# Editing a minibinder against a bacterial HEPN domain protein

An arginine stands beside a stretch of small, oily side chains on the helices of this target, a bacterial RiboL-PSP-HEPN domain-containing protein. A 91-residue minibinder is modelled across both. All structures and binding effects here come from computation, so they may be mistaken.

Target: MSSKHYRELRASVRSLRKHLLPAKFDPTGTYKDRVFTGVVAFRVLCHAAIEQYFEERSIEIAKNAFKQYRSTGLVSLPALALLGFSGREHRLPPATIDAPDPSMRKGWPSVIDTKQRLNDCTRDYIHRVSVENHGIREKHLLAMLVPIGVDPKKIDRLFLSEIDNFGSLRGDYAHTSPTVHTVKRPDPKDALDKIVSLLNLIEPVDKELDAILSLTKH

Starting binder: MSDDDFFDDDDDDSDLLKPQASALPKKHKEAFIFLVDAVFDRTNKKGDFGEDGPDYSEEEREKARKSFEKIPKSDKRKLLRAIRKVFKRND

The predicted pose of the binder on its target:
Amino acid sequence: MSSKHYRELRASVRSLRKHLLPAKFDPTGTYKDRVFTGVVAFRVLCHAAIEQYFEERSIEIAKNAFKQYRSTGLVSLPALALLGFSGREHRLPPATIDAPDPSMRKGWPSVIDTKQRLNDCTRDYIHRVSVENHGIREKHLLAMLVPIGVDPKKIDRLFLSEIDNFGSLRGDYAHTSPTVHTVKRPDPKDALDKIVSLLNLIEPVDKELDAILSLTKH
Amino acid sequence: MSDDDFFDDDDDDSDLLKPQASALPKKHKEAFIFLVDAVFDRTNKKGDFGEDGPDYSEEEREKARKSFEKIPKSDKRKLLRAIRKVFKRND
Repeated sequence: MSSKHYRELRASVRSLRKHLLPAKFDPTGTYKDRVFTGVVAFRVLCHAAIEQYFEERSIEIAKNAFKQYRSTGLVSLPALALLGFSGREHRLPPATIDAPDPSMRKGWPSVIDTKQRLNDCTRDYIHRVSVENHGIREKHLLAMLVPIGVDPKKIDRLFLSEIDNFGSLRGDYAHTSPTVHTVKRPDPKDALDKIVSLLNLIEPVDKELDAILSLTKH
Repeated sequence: MSDDDFFDDDDDDSDLLKPQASALPKKHKEAFIFLVDAVFDRTNKKGDFGEDGPDYSEEEREKARKSFEKIPKSDKRKLLRAIRKVFKRND
């Protein structure tokens, strides 16, 4: 059983394939020029759709983890990970309940109050994922998934390799191998096969994300 | 603190229903024109593009792809939503 977000991702890719790739693939790779315009659009939009999928799943888990803590006091694995991977300094509590200086007063609740600190860590995380993150290479996925409790050692290594290669090819396409002197025309079947392979590799990750999400609901 | 302070997602209900072209930023002109051409093929045939659309060199396609990469993330999300709406409407 797959998440709503994963089903929407697959539906989006099916729609992109239907409208941007030829209905029939030519084994010789010979197509009208406009077919290759569609292939480039297909790759670009699939990359964006996969990126959006991971962002939405990550934010969903982060929001639910904080809401659970705020309403019940229960600390889920993702709530713990949001706090632990916040990027905020780990230090002893301050010496005073009240801010020692009026200039510190606005930020003091996050320094002394666990609930406020988790809220701020969660907002920082959501900002990083929704605004600052660009791409789906391994480093981008780790930055999104580790702070919500995904164990990086349990992530399928084939998935990590394939998604990093896909994200790298998108980023490195204009800087192709020095031994290739012409811009390579992407074959539509190859482009489709790559995306289908990635979607299949994402499905087990989607199930793991559902398992983590379930911890934020009891 | 209330749940309303946590995250605001009011922006994705009515904007998802609007036609795509007028909602997209003009500053990403090359990527916008390229994707509109690819999306709004005048024939709207299943996988076959129109006969009268502009042809692009591989260099022009690569330039358009790079222009798309420069689009801010929020604008990419709006563009993707708009394109999905066009395709769904034409299904």

Edits always refer to the binder. Each design is compared with the parent sequence, the best one so far.

1. Q: How does a design with G50Q, I71F and R77Y fare? A: It ranks higher and becomes the parent sequence. In helix 3, R77 only grazes target Q52 and E55, whereas Y77 lays its ring against both and hydrogen-bonds to E55, a plausible source of the gain. Loop residue Q50 keeps a backbone hydrogen bond to target R34, and F71 finds no steady partner.

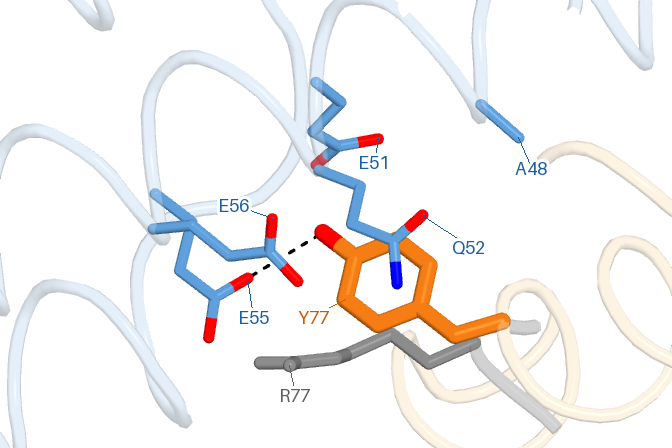
R77Y near target Q52 and E55, with the old side chain gray, the new one orange and target residues blue. The close-ups each come from a single predicted structure, whose polar contacts are dashed; the text counts only contacts that most of the models share.

2. Q: What follows from F34W, E62R, F87W and N90H? A: The design ranks far lower, with no reliable pose. In the parent sequence, F34 in helix 1 rests on target T37 and V40, and F87 in helix 3 on target L16, H19 and L20. Tryptophan may be too bulky at either spot. E62 and N90 have little contact to lose.

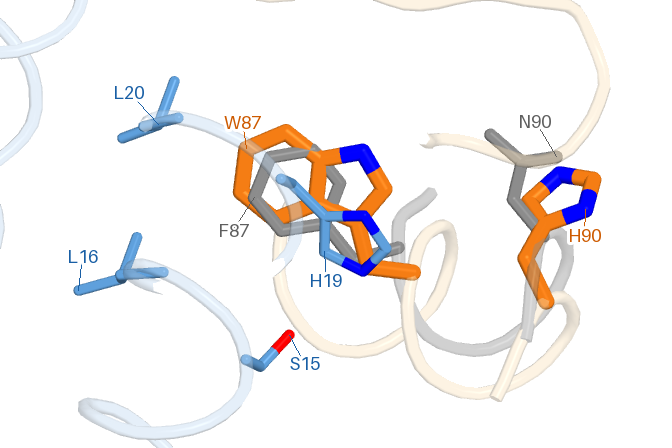
F87W and N90H near target L16, H19 and L20.

3. Q: And D10E, D55N and F87I? A: These also rank far lower, leaving the placement uncertain. D10 has no steady contact, and D55N should relieve repulsion from target D33. Suspicion therefore falls on F87I, whose branched chain may not cover what the ring does.

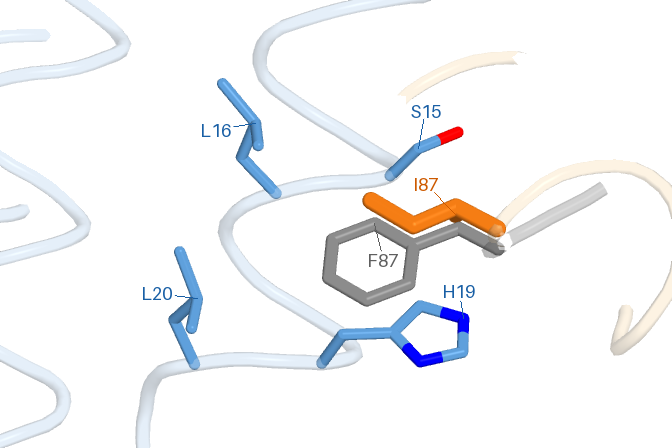
F87I near target L16, H19 and L20.

4. Q: Where do F6H, V39M and F68E place the design? A: Far lower, without a dependable pose. F68 in helix 2 lies on target V44 and A48, a nonpolar surface likely to disfavor a carboxylate. F6, against target R123, and V39, brushing target L20, could also contribute.

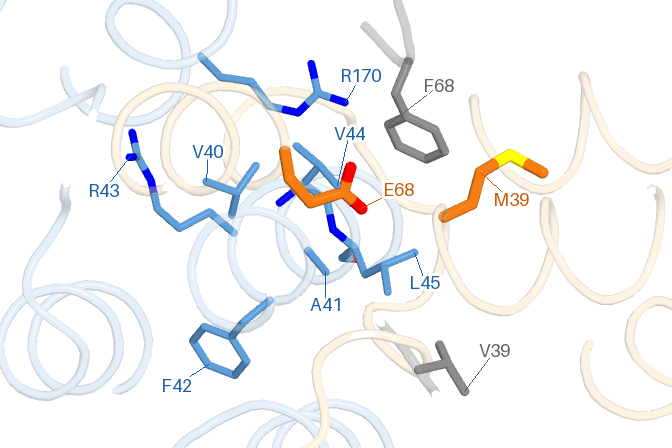
F68E and V39M laid onto the earlier pose, near target V40, V44 and L45.

5. Q: What about D41G, R65E, K66I and Y77F? A: This design ranks higher, and all four carry forward. In helix 2, E65 keeps the old arginine's contact with target V40 and V44 and adds a salt bridge to target R43. Acid plausibly suits a spot flanked by target R43 and R170. F77 gives up a hydrogen bond and settles against target E51 and Q52. G41 loses the bonds to target R34, and I66 skims target R170.

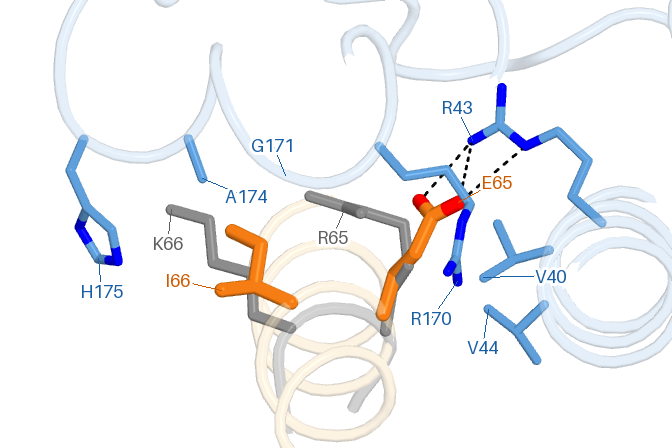
R65E and K66I near target V40, R43, V44 and R170.

6. Q: How do F6K, F49L, F68Y and F87T compare? A: They rank lower. T87 hydrogen-bonds to target S15 and still meets H19, but leaves L16 and L20, suggesting that a polar bond cannot replace the ring's coverage. Y68 stays on target V44, L49 reaches target P22, and K6 has no lasting contact.

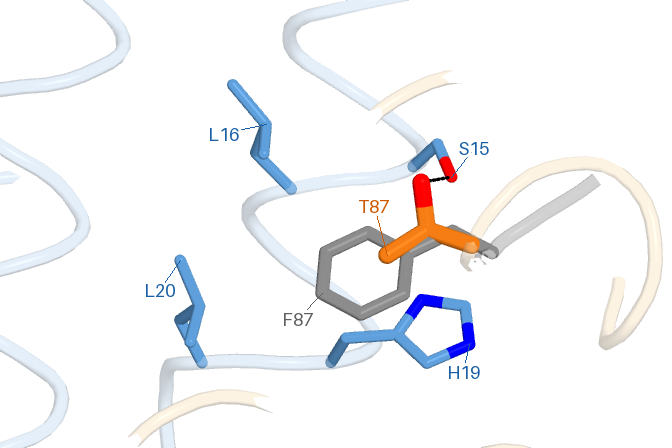
F87T near target S15, L16, H19 and L20.

7. Q: What happens with R61Q, I66L, E69L and K70P? A: The result ranks far lower. In helix 2, R61 spans target F36, T37 and V40, while the shorter Q61 reaches only the last two. L69 meets target H47 but forfeits the salt bridge to target R170. Proline at 70 may also strain the helix, so the cause is unresolved.

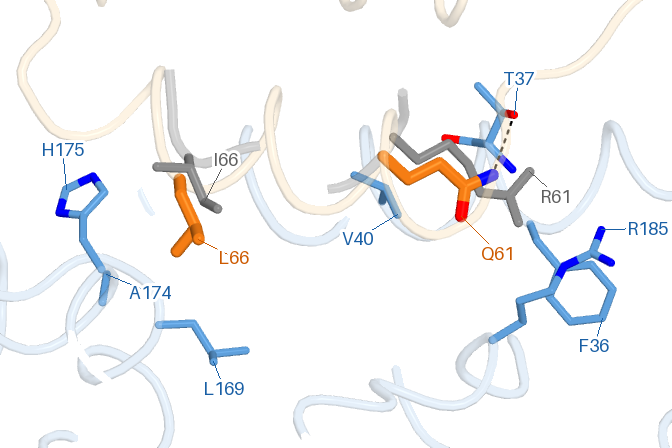
R61Q and I66L near target F36, T37, V40 and A174.

8. Q: Do Q50Y, I66T, I83V and R84I change the ranking? A: It stays about level, and the parent sequence is kept. In helix 3, V83 has a lighter touch on target L45, while I84 trades a hydrogen bond to target S12 for nonpolar contact with S12 and L16. Y50 loses the backbone bond to target R34, and T66 has no steady partner. Small gains and losses may cancel.

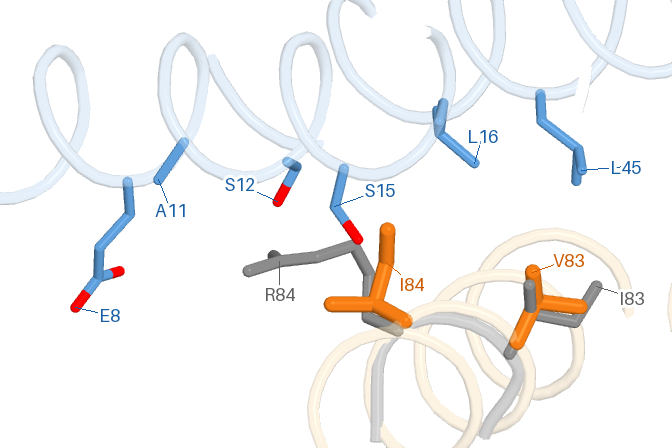
R84I and I83V near target S12, L16 and L45.

9. Q: What comes of the loop edits E51R and F71A? A: The design ranks higher and takes over as parent sequence. R51 only grazes target K18, and A71 drops a faint contact with target H134, so direct contacts explain little. The pose shifts, bringing binder L35 against target L45 and binder R84 into a hydrogen bond with target Q52, which may help.

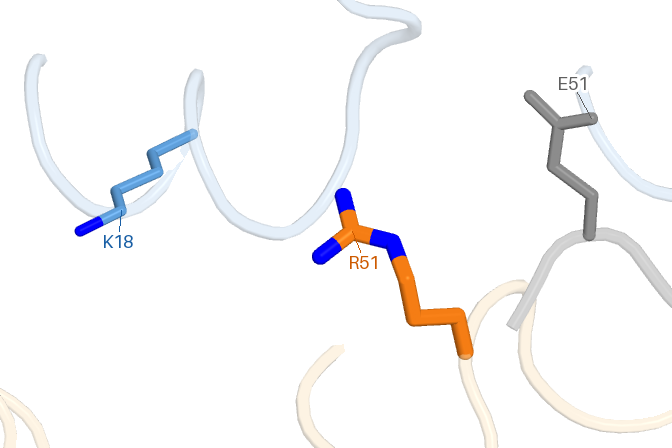
E51R near target K18, with the old binder laid onto the new pose.

10. Q: How do I66V and I83F perform? A: The rank is essentially unchanged, and neither is adopted. Position 66 has no steady contact either way, and F83 rests on target L45 as isoleucine does. Position 83 appears to accept nonpolar side chains of several sizes.

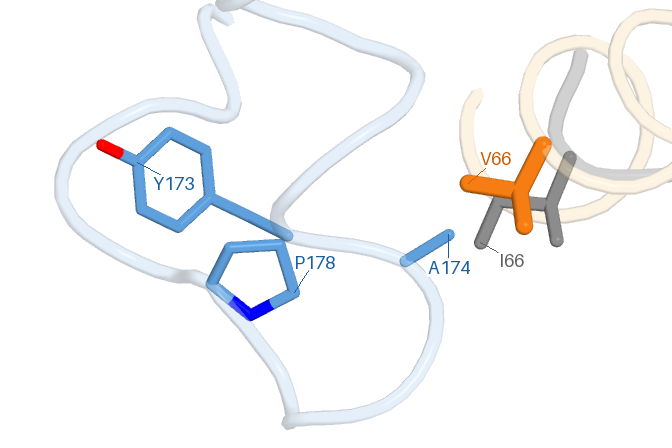
I66V near target Y173, A174 and P178.

11. Q: What is the effect of R61T, E62A, E69I and F77H? A: Together they rank lower. Salt bridges vanish from 61 to target D33, from 62 to target K184 and from 69 to target R170, and T61 retains only target V40. H77 adds a hydrogen bond to target E51, apparently too little compensation as the pose moves.

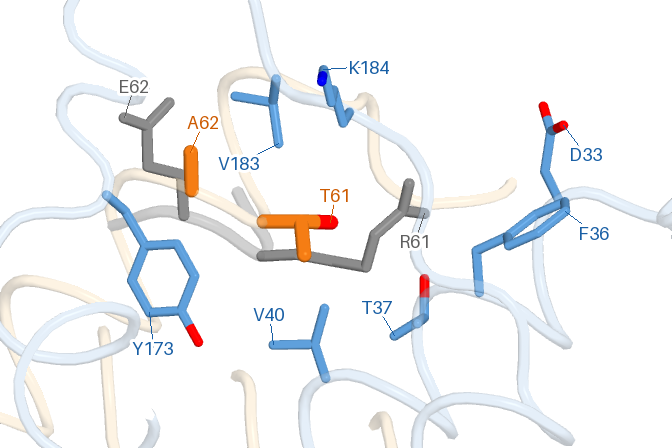
R61T and E62A near target D33, V40 and K184.

12. Q: Where does a design with R51K, D52P, R61I and E69I land? A: It ranks far lower. I61 touches target T37 and V40 but cannot pair with D33. P52 and I69 give up salt bridges to target R34 and R170, and K51 has no steady partner. In the shifted pose, binder F34 also leaves its patch. The lost charge pairs may have been holding the helices in register.

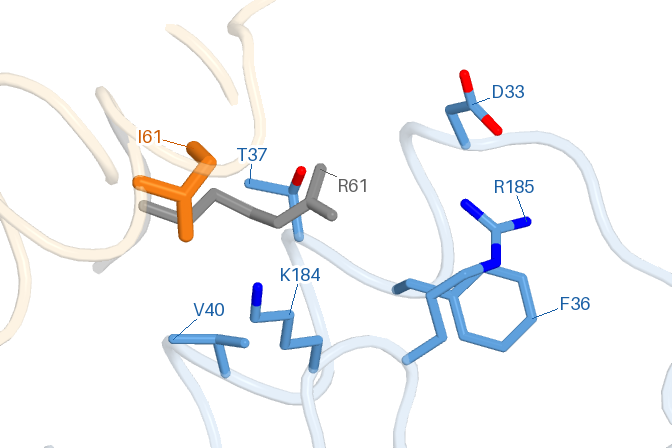
R61I near target D33, F36, T37 and V40.

13. Q: How about E65D with K73E? A: The pair ranks far lower and yields no trustworthy pose. K73 in helix 3 forms a salt bridge with target E55 and hydrogen-bonds to the backbone of target V129 and N133. Glutamate would face like charge and could not donate those bonds. D65 may also be too short to reach target R43.

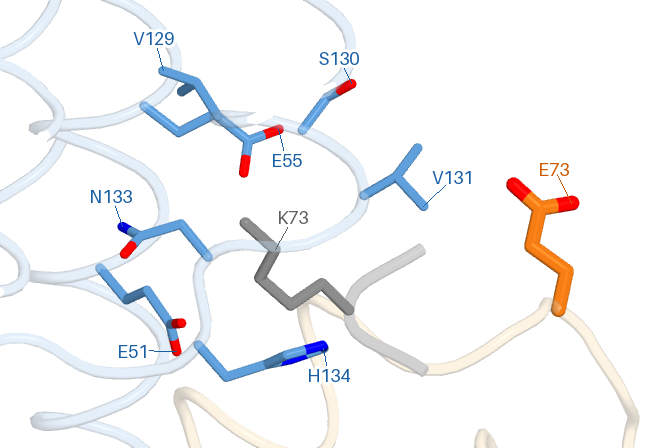
K73E laid onto the earlier pose, near target E51, E55, V129 and N133.

14. Q: What do I66E and F77M do? A: The design ranks lower. M77 keeps target E51 and Q52 and adds A48, while E66 just brushes target R170. These contacts do not explain the drop, though a flat ring may fit better at 77, and binder F34 and V39 lose touch with target A41 and L20, respectively.

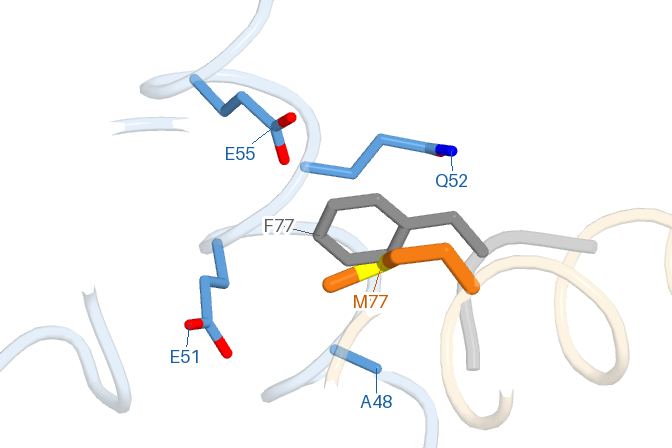
F77M near target A48, E51 and Q52.

15. Q: How do V39R and E62D turn out? A: Far lower in rank. V39 in helix 1 sits against target L20, whereas R39 turns to target H19, and binder F34 and L35 lose some nonpolar contact. D62 keeps the salt bridge to target K184 and adds one to R170, so the large, charged side chain at 39 is the likelier cause.

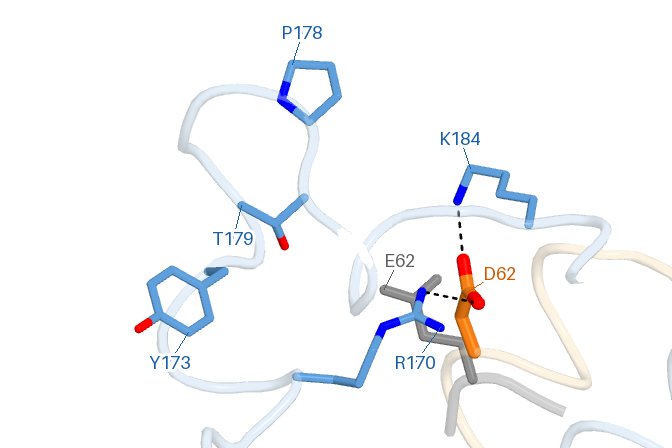
E62D near target R170 and K184.

16. Q: What results from L35H, R51N and D52E? A: This combination ranks lower. L35 in helix 1 covers target A41, V44 and L45, but the more polar H35 keeps only V44, probably a poorer match for this oily surface. E52 exchanges the salt bridge to target R34 for a backbone hydrogen bond, and N51 makes only glancing contact.

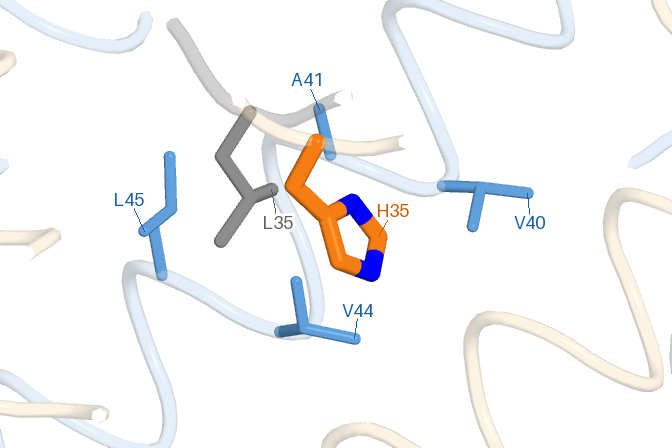
L35H near target A41, V44 and L45.

17. Q: How does the design with E62I and E65W rank? A: Lower than the parent sequence. The pose shifts as I62 spreads over target F36, T37 and K184, and W65 over target V40, A41, V44 and L45. Both lose their salt bridges, although binder E69 picks up target R43. Broader nonpolar contact seems not to repay the lost charge pairing.

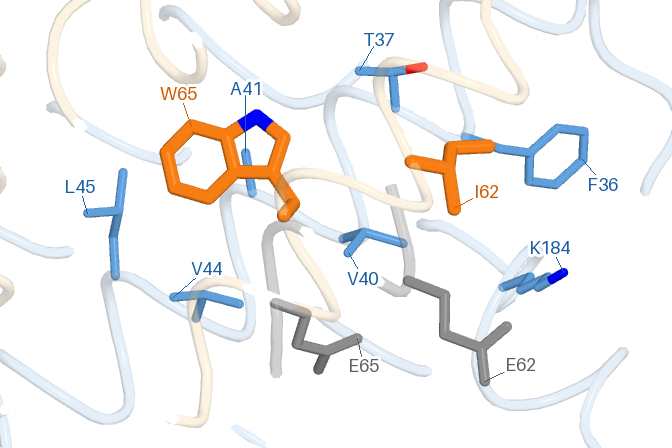
E65W and E62I near target F36, T37, V40, V44 and K184.

Design 9 is the best overall. It ranks far higher than the start, with a confidently predicted interface, and carries D41G, G50Q, E51R, R65E, K66I, I71A and R77F.

Final binder: MSDDDFFDDDDDDSDLLKPQASALPKKHKEAFIFLVDAVFGRTNKKGDFQRDGPDYSEEEREKAEISFEKAPKSDKFKLLRAIRKVFKRND

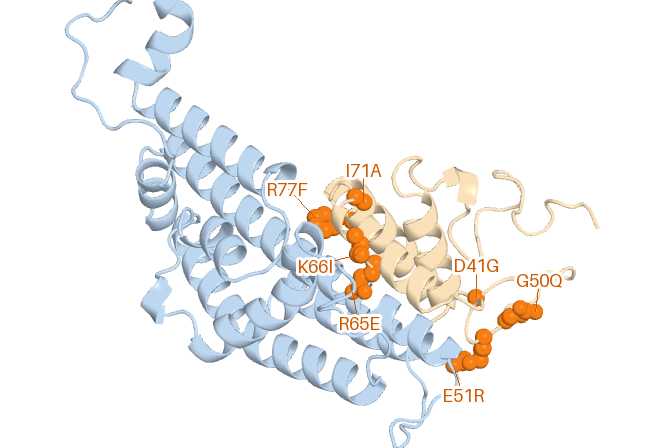
The final complex, with the target pale blue, the binder pale orange and side chains that differ from the start as orange spheres.

Because edits always come in groups, the role of each position is an inference. The predictions favor nonpolar binder residues along the target's oily stretch: F34, L35 and F68 over target V40, A41, V44 and L45, V39 against target L20, and L80 beside target A48. They also favor phenylalanine at 87, over target L16 and H19, and phenylalanine or tyrosine at 77, against target Q52.

Around that core, the predictions favor matched charges: binder R61 with target D33, binder K73 with target E55, and glutamates at 62, 65 and 69 with target K184, R43 and R170. Position 83 tolerates varied nonpolar residues, and 66 contributes little contact. The edits to avoid are those that put charged or polar groups on the oily stretch, replace F87, reverse the charge at 73, or trade the helix 2 salt bridges for hydrophobic bulk.